An asparagine on a strand of the target, a bacterial SnoaL-like domain-containing protein, sat in the middle of the site, where side chains from several parts of a nanobody converged on it. All structures here were modelled, and every effect on binding is an estimate that no experiment has checked.

Target sequence: MTTQTAIKNKTSIKAFFKALENENIDTIVDLFAEDAKHINPYHSGIFPEGATTKEGIRNYWTPVFPNFDGMHFSIEELYAMEDPNIIFVKYTGTINLKNNAGIYSNNYYSTFKFDNTGKIKEYVEIFNPIVAARGFGLLDKIK

Starting nanobody, numbered sequentially rather than by an antibody scheme: DVQLQASGGGSVQAGGSLRLSCVASQNISRFKALGWYRQVPGSQRERVALIIVDSIKYAGSVEGRFTISRDNAKNSIYLQMNNLKPEDSAVYYCRAASELVYWGQGTQVTVSS

Backbone model:
Amino acid sequence: MTTQTAIKNKTSIKAFFKALENENIDTIVDLFAEDAKHINPYHSGIFPEGATTKEGIRNYWTPVFPNFDGMHFSIEELYAMEDPNIIFVKYTGTINLKNNAGIYSNNYYSTFKFDNTGKIKEYVEIFNPIVAARGFGLLDKIK
Amino acid sequence: DVQLQASGGGSVQAGGSLRLSCVASQNISRFKALGWYRQVPGSQRERVALIIVDSIKYAGSVEGRFTISRDNAKNSIYLQMNNLKPEDSAVYYCRAASELVYWGQGTQVTVSS
């Protein structure tokens, strides 16, 4: 029912973050619908705008993981919206960067929209782009 | 301004165990990442074990044999190394990181066949 739909979708979101922490790209991609979208509204011209399709999402993460040497995501709030196929998540992410580049950490707000089969159809990722630019050594790209 | 003092290295035969310790000059609860890295001459330091916030990560070559732990009361980070192999021979460095990265001086581990 509606409550079980919300529970199933929340479980998929926890699996998504665990798959990210494990850098398991096949598991990540399998959580998404074939025509899914990943959207970064605050890409700020510095970061990718997102990705479309399962294959696009695979191509989004594949070049990113080699730069990371450990990730942790802390889910702080996890709310089913009035539509239980829409889930709002407040979380923090912390990434240990390779080659003594330090720690990137940010506060995130995301929405996940699920289809009727329980796959992620839309993932909107909101991060602080100044914090991200500082953490990835891209502050000089902000004019 | 943060000092990390590593100890516990030495020589052991293959199959043996060692316990590395790293004592910090400041409260280790302030760091987002605590870890052990190792380096052989001519190579980059590689991550062996990492506590990152609430997650623990290991290099694949040591998983199941090494255990990282922390003791906040003693400002200490540990690496228990079991079933040691000759390819584990390296200088081991503890690391503490938040906005800045701090390294210990290293401790040599030598595993003989």

That asparagine, target N96, was hydrogen bonded to the binder's Y37 and R95 and touched its L50 and I52. The binder's CDR2 lay over target H72 and T94, its framework R47 paired with target D69, and its K32 and A97 reached target S105 and I103, respectively.

Once R95->Q was made in CDR3, the predicted interaction with the target was undermined. The arginine had hydrogen bonded to target N96, which the shorter, neutral glutamine only grazed. New hydrogen bonds to target D69 and I103 apparently did not make up the loss, and the starting sequence remained the working design.

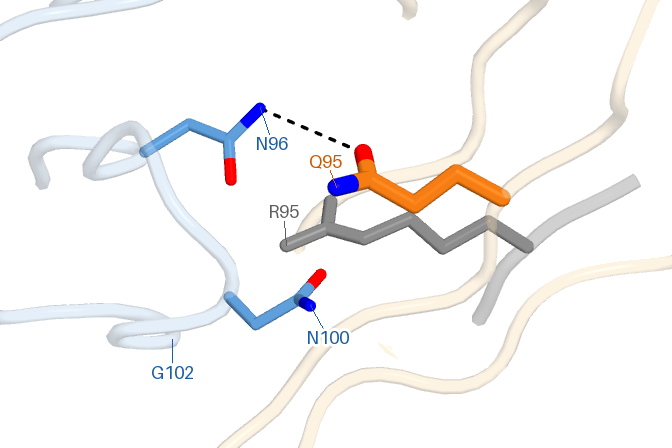
R95->Q near target N96, N100 and G102, with the old side chain gray, the new one orange and target residues blue. Throughout, dashed lines are the polar contacts of just the one model drawn; a bond that most other predictions lack is treated as absent in the text.

What K57->R in CDR2 did, basically, was leave predicted binding as it was. Arginine kept the lysine's hydrogen bond to the backbone of target E21 and added contact with target G70. Either long, positive side chain seemed to serve, and lysine stayed.

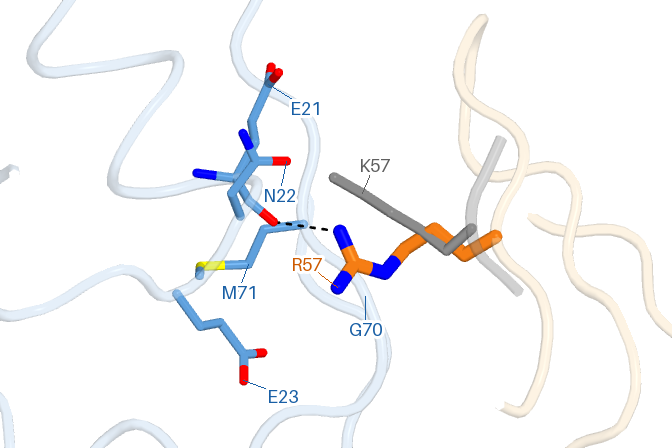
K57->R beside target E21, N22, E23, G70 and M71.

L50->R, also in CDR2, left the nanobody a far weaker binder in the prediction. Leucine had rested against target N96, whereas this candidate could not be placed reliably on the target. A long, charged side chain probably fitted poorly so near the center of the interface.

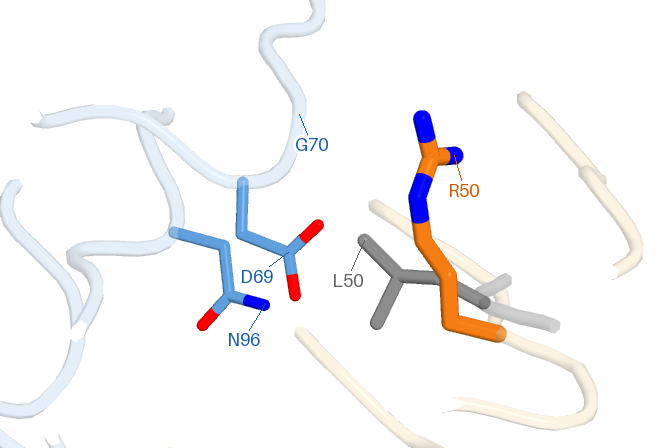
L50->R with target D69, G70 and N96.

With I52->L in CDR2, the modelled interaction was strengthened. Leucine kept the isoleucine's contacts with target M71, H72 and T94, gave up I95 and N96, and reached G70, while binder D54 gained a hydrogen bond to target H72. Moving the branch away from the backbone may have let the side chain settle better along the strand. This became the working design.

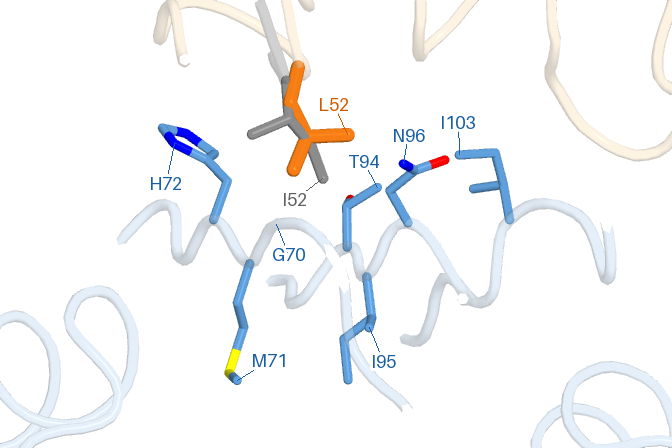
I52->L among target G70, M71, H72, T94, I95, N96 and I103.

Together, L50->V and D54->T in CDR2 left predicted binding about where it had been. Valine nearly lost touch with target N96, and threonine dropped the aspartate's hydrogen bond to target H72. Binder L52 now met target N96, and binder Y37 and R47 formed hydrogen bonds to target D69, although the R47 salt bridge went. Gains and losses may have balanced, and neither substitution was kept.

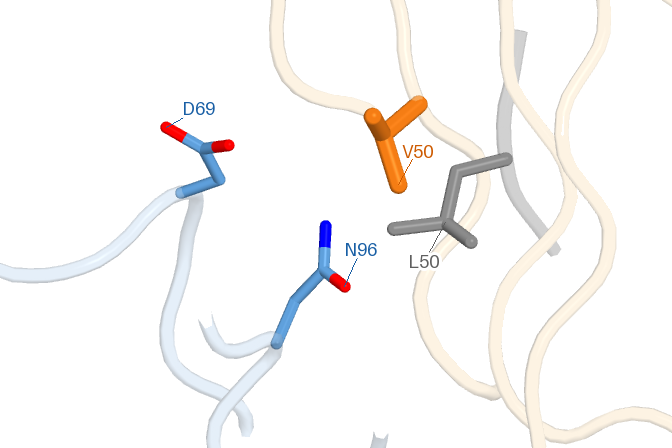
L50->V with target D69 and N96.

S55->F in CDR2 made for a weaker predicted binder. The serine's hydrogen bond to target H72 gave way to ring packing, and binder K57 lost contact with target G70. A bulky nonpolar group probably suited this polar edge poorly, so serine stayed.

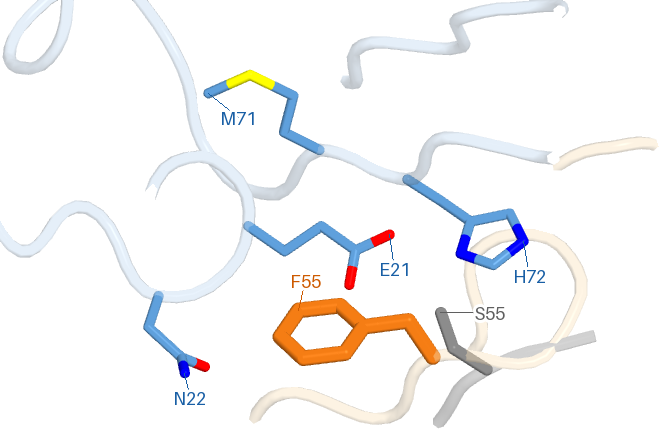
S55->F near target E21, N22, M71 and H72.

Once S55->R and the CDR3 substitution A97->R were made, the computed interaction was severely undermined. The serine had bonded to target H72 and the alanine had lain against target I103, but the candidate had no dependable binding geometry. Both small residues became large and charged at once, so neither could be blamed alone.

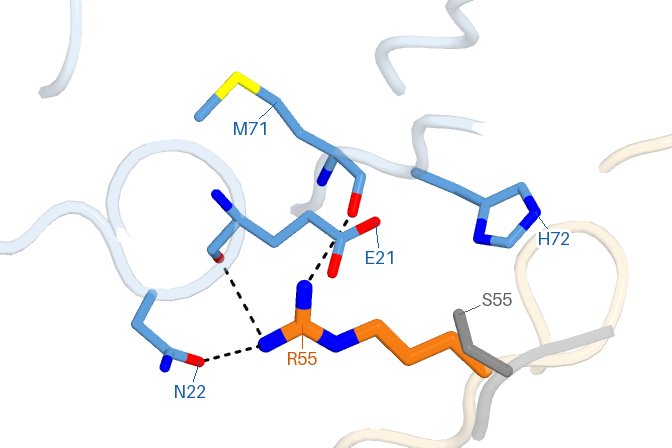
S55->R near target E21, N22, M71 and H72.

What A97->M did by itself was sharply reduce predicted binding. The model again found no convincing placement. Methionine is hydrophobic enough for target I103, which points to size as the trouble: the alanine's methyl group may have filled the available room. Crowding here could also have accounted for the preceding candidate.

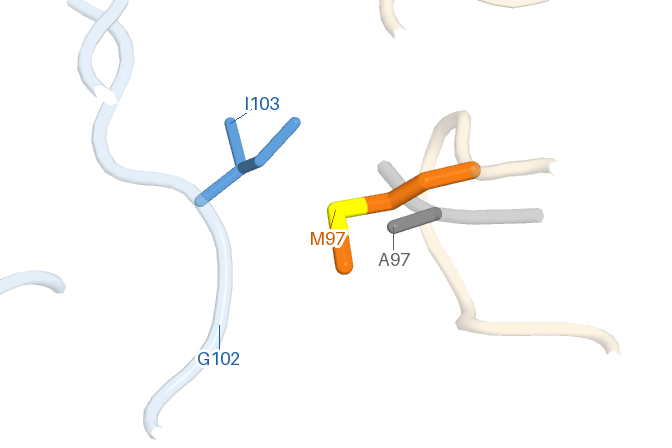
A97->M beside target G102 and I103.

S55->K with S98->R in CDR3 left the nanobody a stronger binder by prediction. Lysine lay against target H72 in place of the serine's hydrogen bond, while arginine, like the serine before it, only skirted target I103, now brushing S105 too. The clearer gains were elsewhere: binder K57 formed a salt bridge with target D69, binder R95 bonded to the backbone of target G102, and binder Y37 met target A101. A few packing contacts were lost. The credit could not be divided, and both substitutions entered the working design.

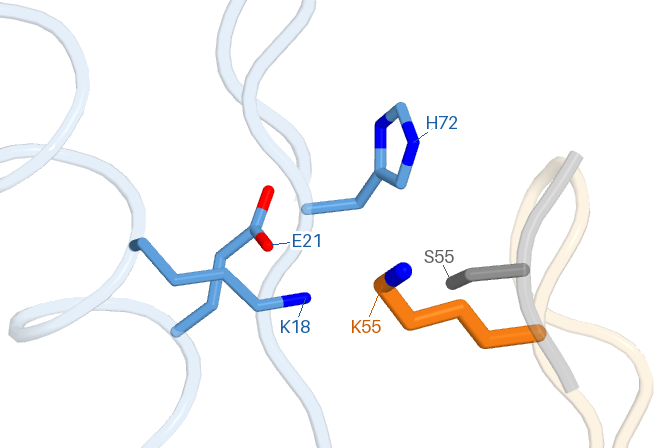
S55->K with target K18, E21 and H72.

After K57->E, the modelled interaction was greatly weakened. Lysine had paired with target D69, whereas glutamate made only glancing contact with target G70 and M71, probably because like charges repelled. Across the interface, binder R95 also lost its bonds to the backbone of target A101 and G102.

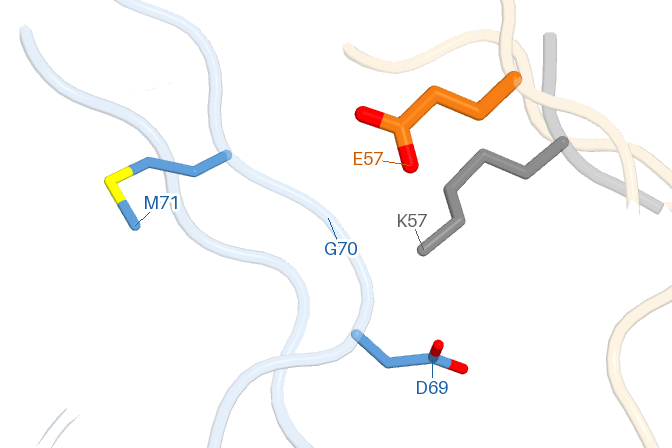
K57->E near target D69, G70 and M71.

The effect of R95->T was a steep fall in predicted binding. Arginine had tied target N96 to the neighboring backbone of A101 and G102 through hydrogen bonds, and the short threonine managed only to brush target I103. The binder shifted on the target, and its K32 and D54 lost their hydrogen bonds to target S105 and H72, suggesting that the arginine helped fix the whole orientation.

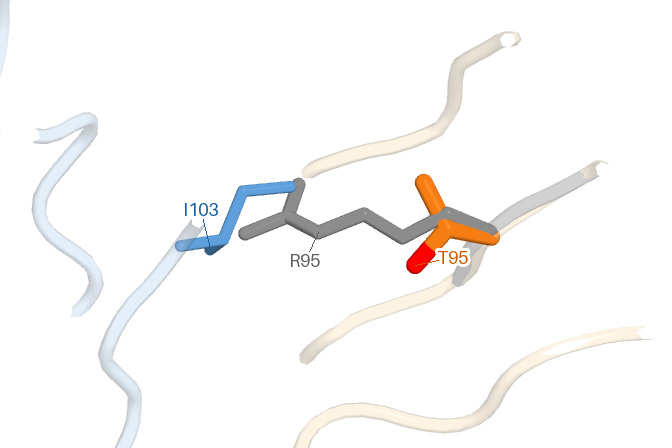
R95->T near target I103, with the earlier binder superposed on the candidate's pose.

A33->G in CDR1 with V53->T in CDR2 gave a much weaker predicted binder. Position 33 had little target contact before or after, threonine lay on target T94 where valine had lain on H72, and binder K57 lost its salt bridge to target D69. Glycine may have loosened CDR1, or the hydroxyl may have spoiled a nonpolar contact, but the two effects could not be separated.

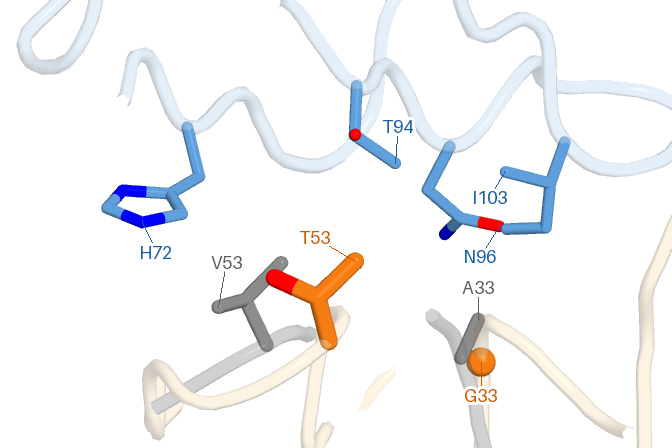
V53->T and A33->G with target H72, T94, N96 and I103.

When L50->V was made alone, the computed interaction was badly undermined. Leucine had packed against target N96, and with valine no trustworthy complex emerged. The same substitution had been tolerated alongside D54->T, before K55 and R98 arrived, so its cost apparently depended on the surrounding sequence.

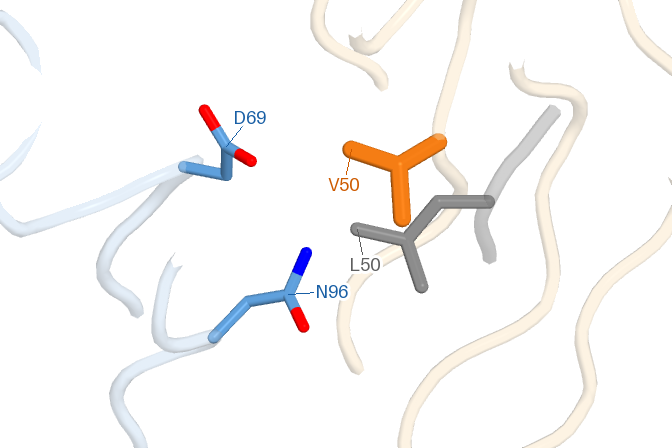
L50->V beside target D69 and N96.

What R95->G did was cut predicted binding drastically. Removing the side chain removed the means of bonding to target N96, A101 and G102, and the binder's position became uncertain. As with glutamine and threonine, the likely deficit was the arginine's reach and its several hydrogen bond donors.

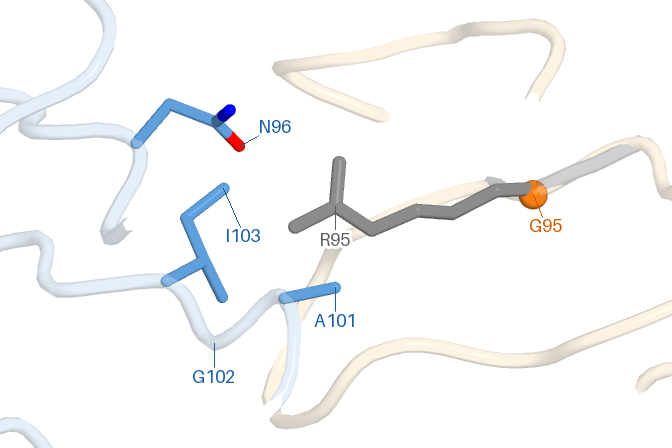
R95->G with target N96, A101, G102 and I103, the candidate superposed on the earlier design's pose.

R98->H left the nanobody a weaker binder in the model. Neither side chain did more than graze the target around I103, so direct contacts did not explain the result. Binder R95 lost its bonds to the backbone of target A101 and G102, and binder Y37 left A101, hinting that R98 supported them indirectly. Arginine was retained.

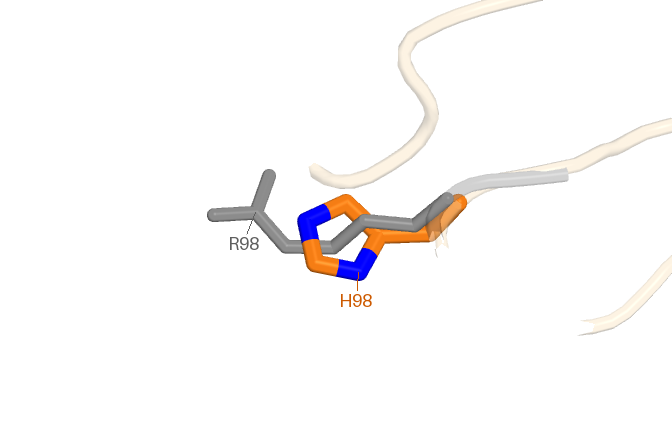
R98->H, with no target residue close enough to be drawn.

Once V53->F was made, the predicted interaction was strengthened. Valine had touched target H72, and the larger ring covered both H72 and T94, while binder V101 gained contact with target I103. Binder D54 and K55 let go of target H72, but the broader nonpolar contact seemed to outweigh that. The phenylalanine was carried into the working design.

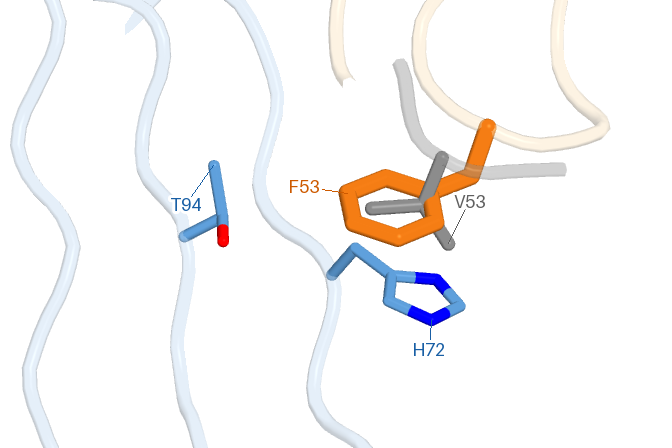
V53->F with target H72 and T94.

Combining L50->A and L52->I greatly reduced expected binding. The leucines had covered target N96 and target G70 and M71, respectively, and without them the model could not settle on a complex. Isoleucine had been workable at 52 in the starting design, making the alanine the likelier cause, though it was not tested alone.

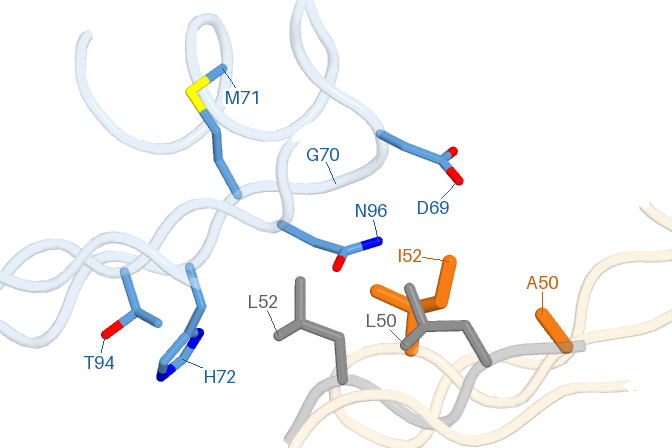
L52->I and L50->A among target D69, G70, M71, H72, T94 and N96.

K57->H made the nanobody a weaker predicted binder. Histidine, shorter and mostly uncharged, lost the salt bridge to target D69 and scarcely reached G70, while binder K32 and V101 lost packing on target T94 and I103. The penalty was milder than with glutamate, as would be expected if charge mattered here. Lysine stayed.

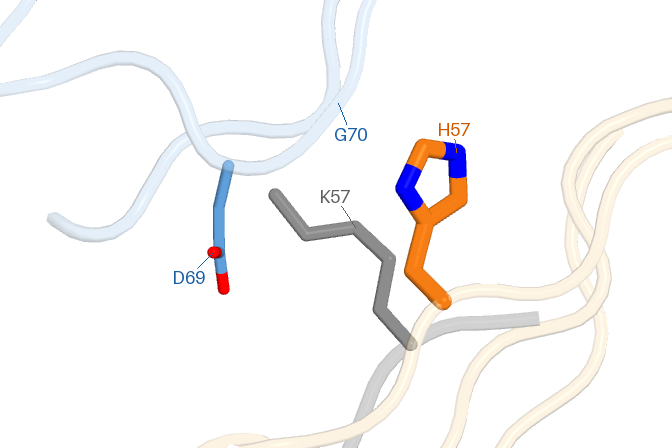
K57->H near target D69 and G70.

The best design overall carried I52->L, V53->F, S55->K and S98->R. It was predicted to bind far better than the start, with a confidently modelled interface in which binder K55 formed a salt bridge to target E21.

Final sequence: DVQLQASGGGSVQAGGSLRLSCVASQNISRFKALGWYRQVPGSQRERVALILFDKIKYAGSVEGRFTISRDNAKNSIYLQMNNLKPEDSAVYYCRAARELVYWGQGTQVTVSS

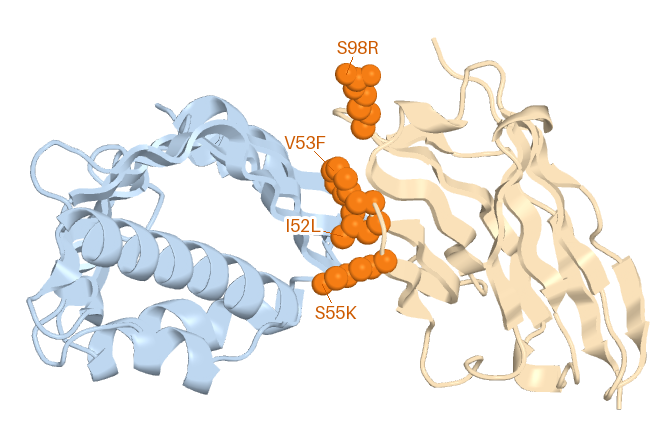
The final complex, with the target pale blue, the binder pale orange and side chains that differ from the start as orange spheres.

The predictions favored a binder built around target N96, with arginine at 95 bonding to it and to the backbone of target A101 and G102, Y37 adding a hydrogen bond, and leucine at 50 packed against it. Along the strands, they favored leucine at binder position 52 over target G70 and M71, and phenylalanine at 53 across target H72 and T94. Positive side chains suited the acidic flank, with binder R47 and K57 at target D69 and binder K55 at target E21, although K55 was only tested together with R98. On the other side, binder K32 held target S105, and a small alanine at 97 fitted against target I103. The predictions argued against shortening R95, enlarging A97, placing an acid or histidine at 57 or an aromatic ring at 55, and putting a charged or, in most settings, smaller residue at 50.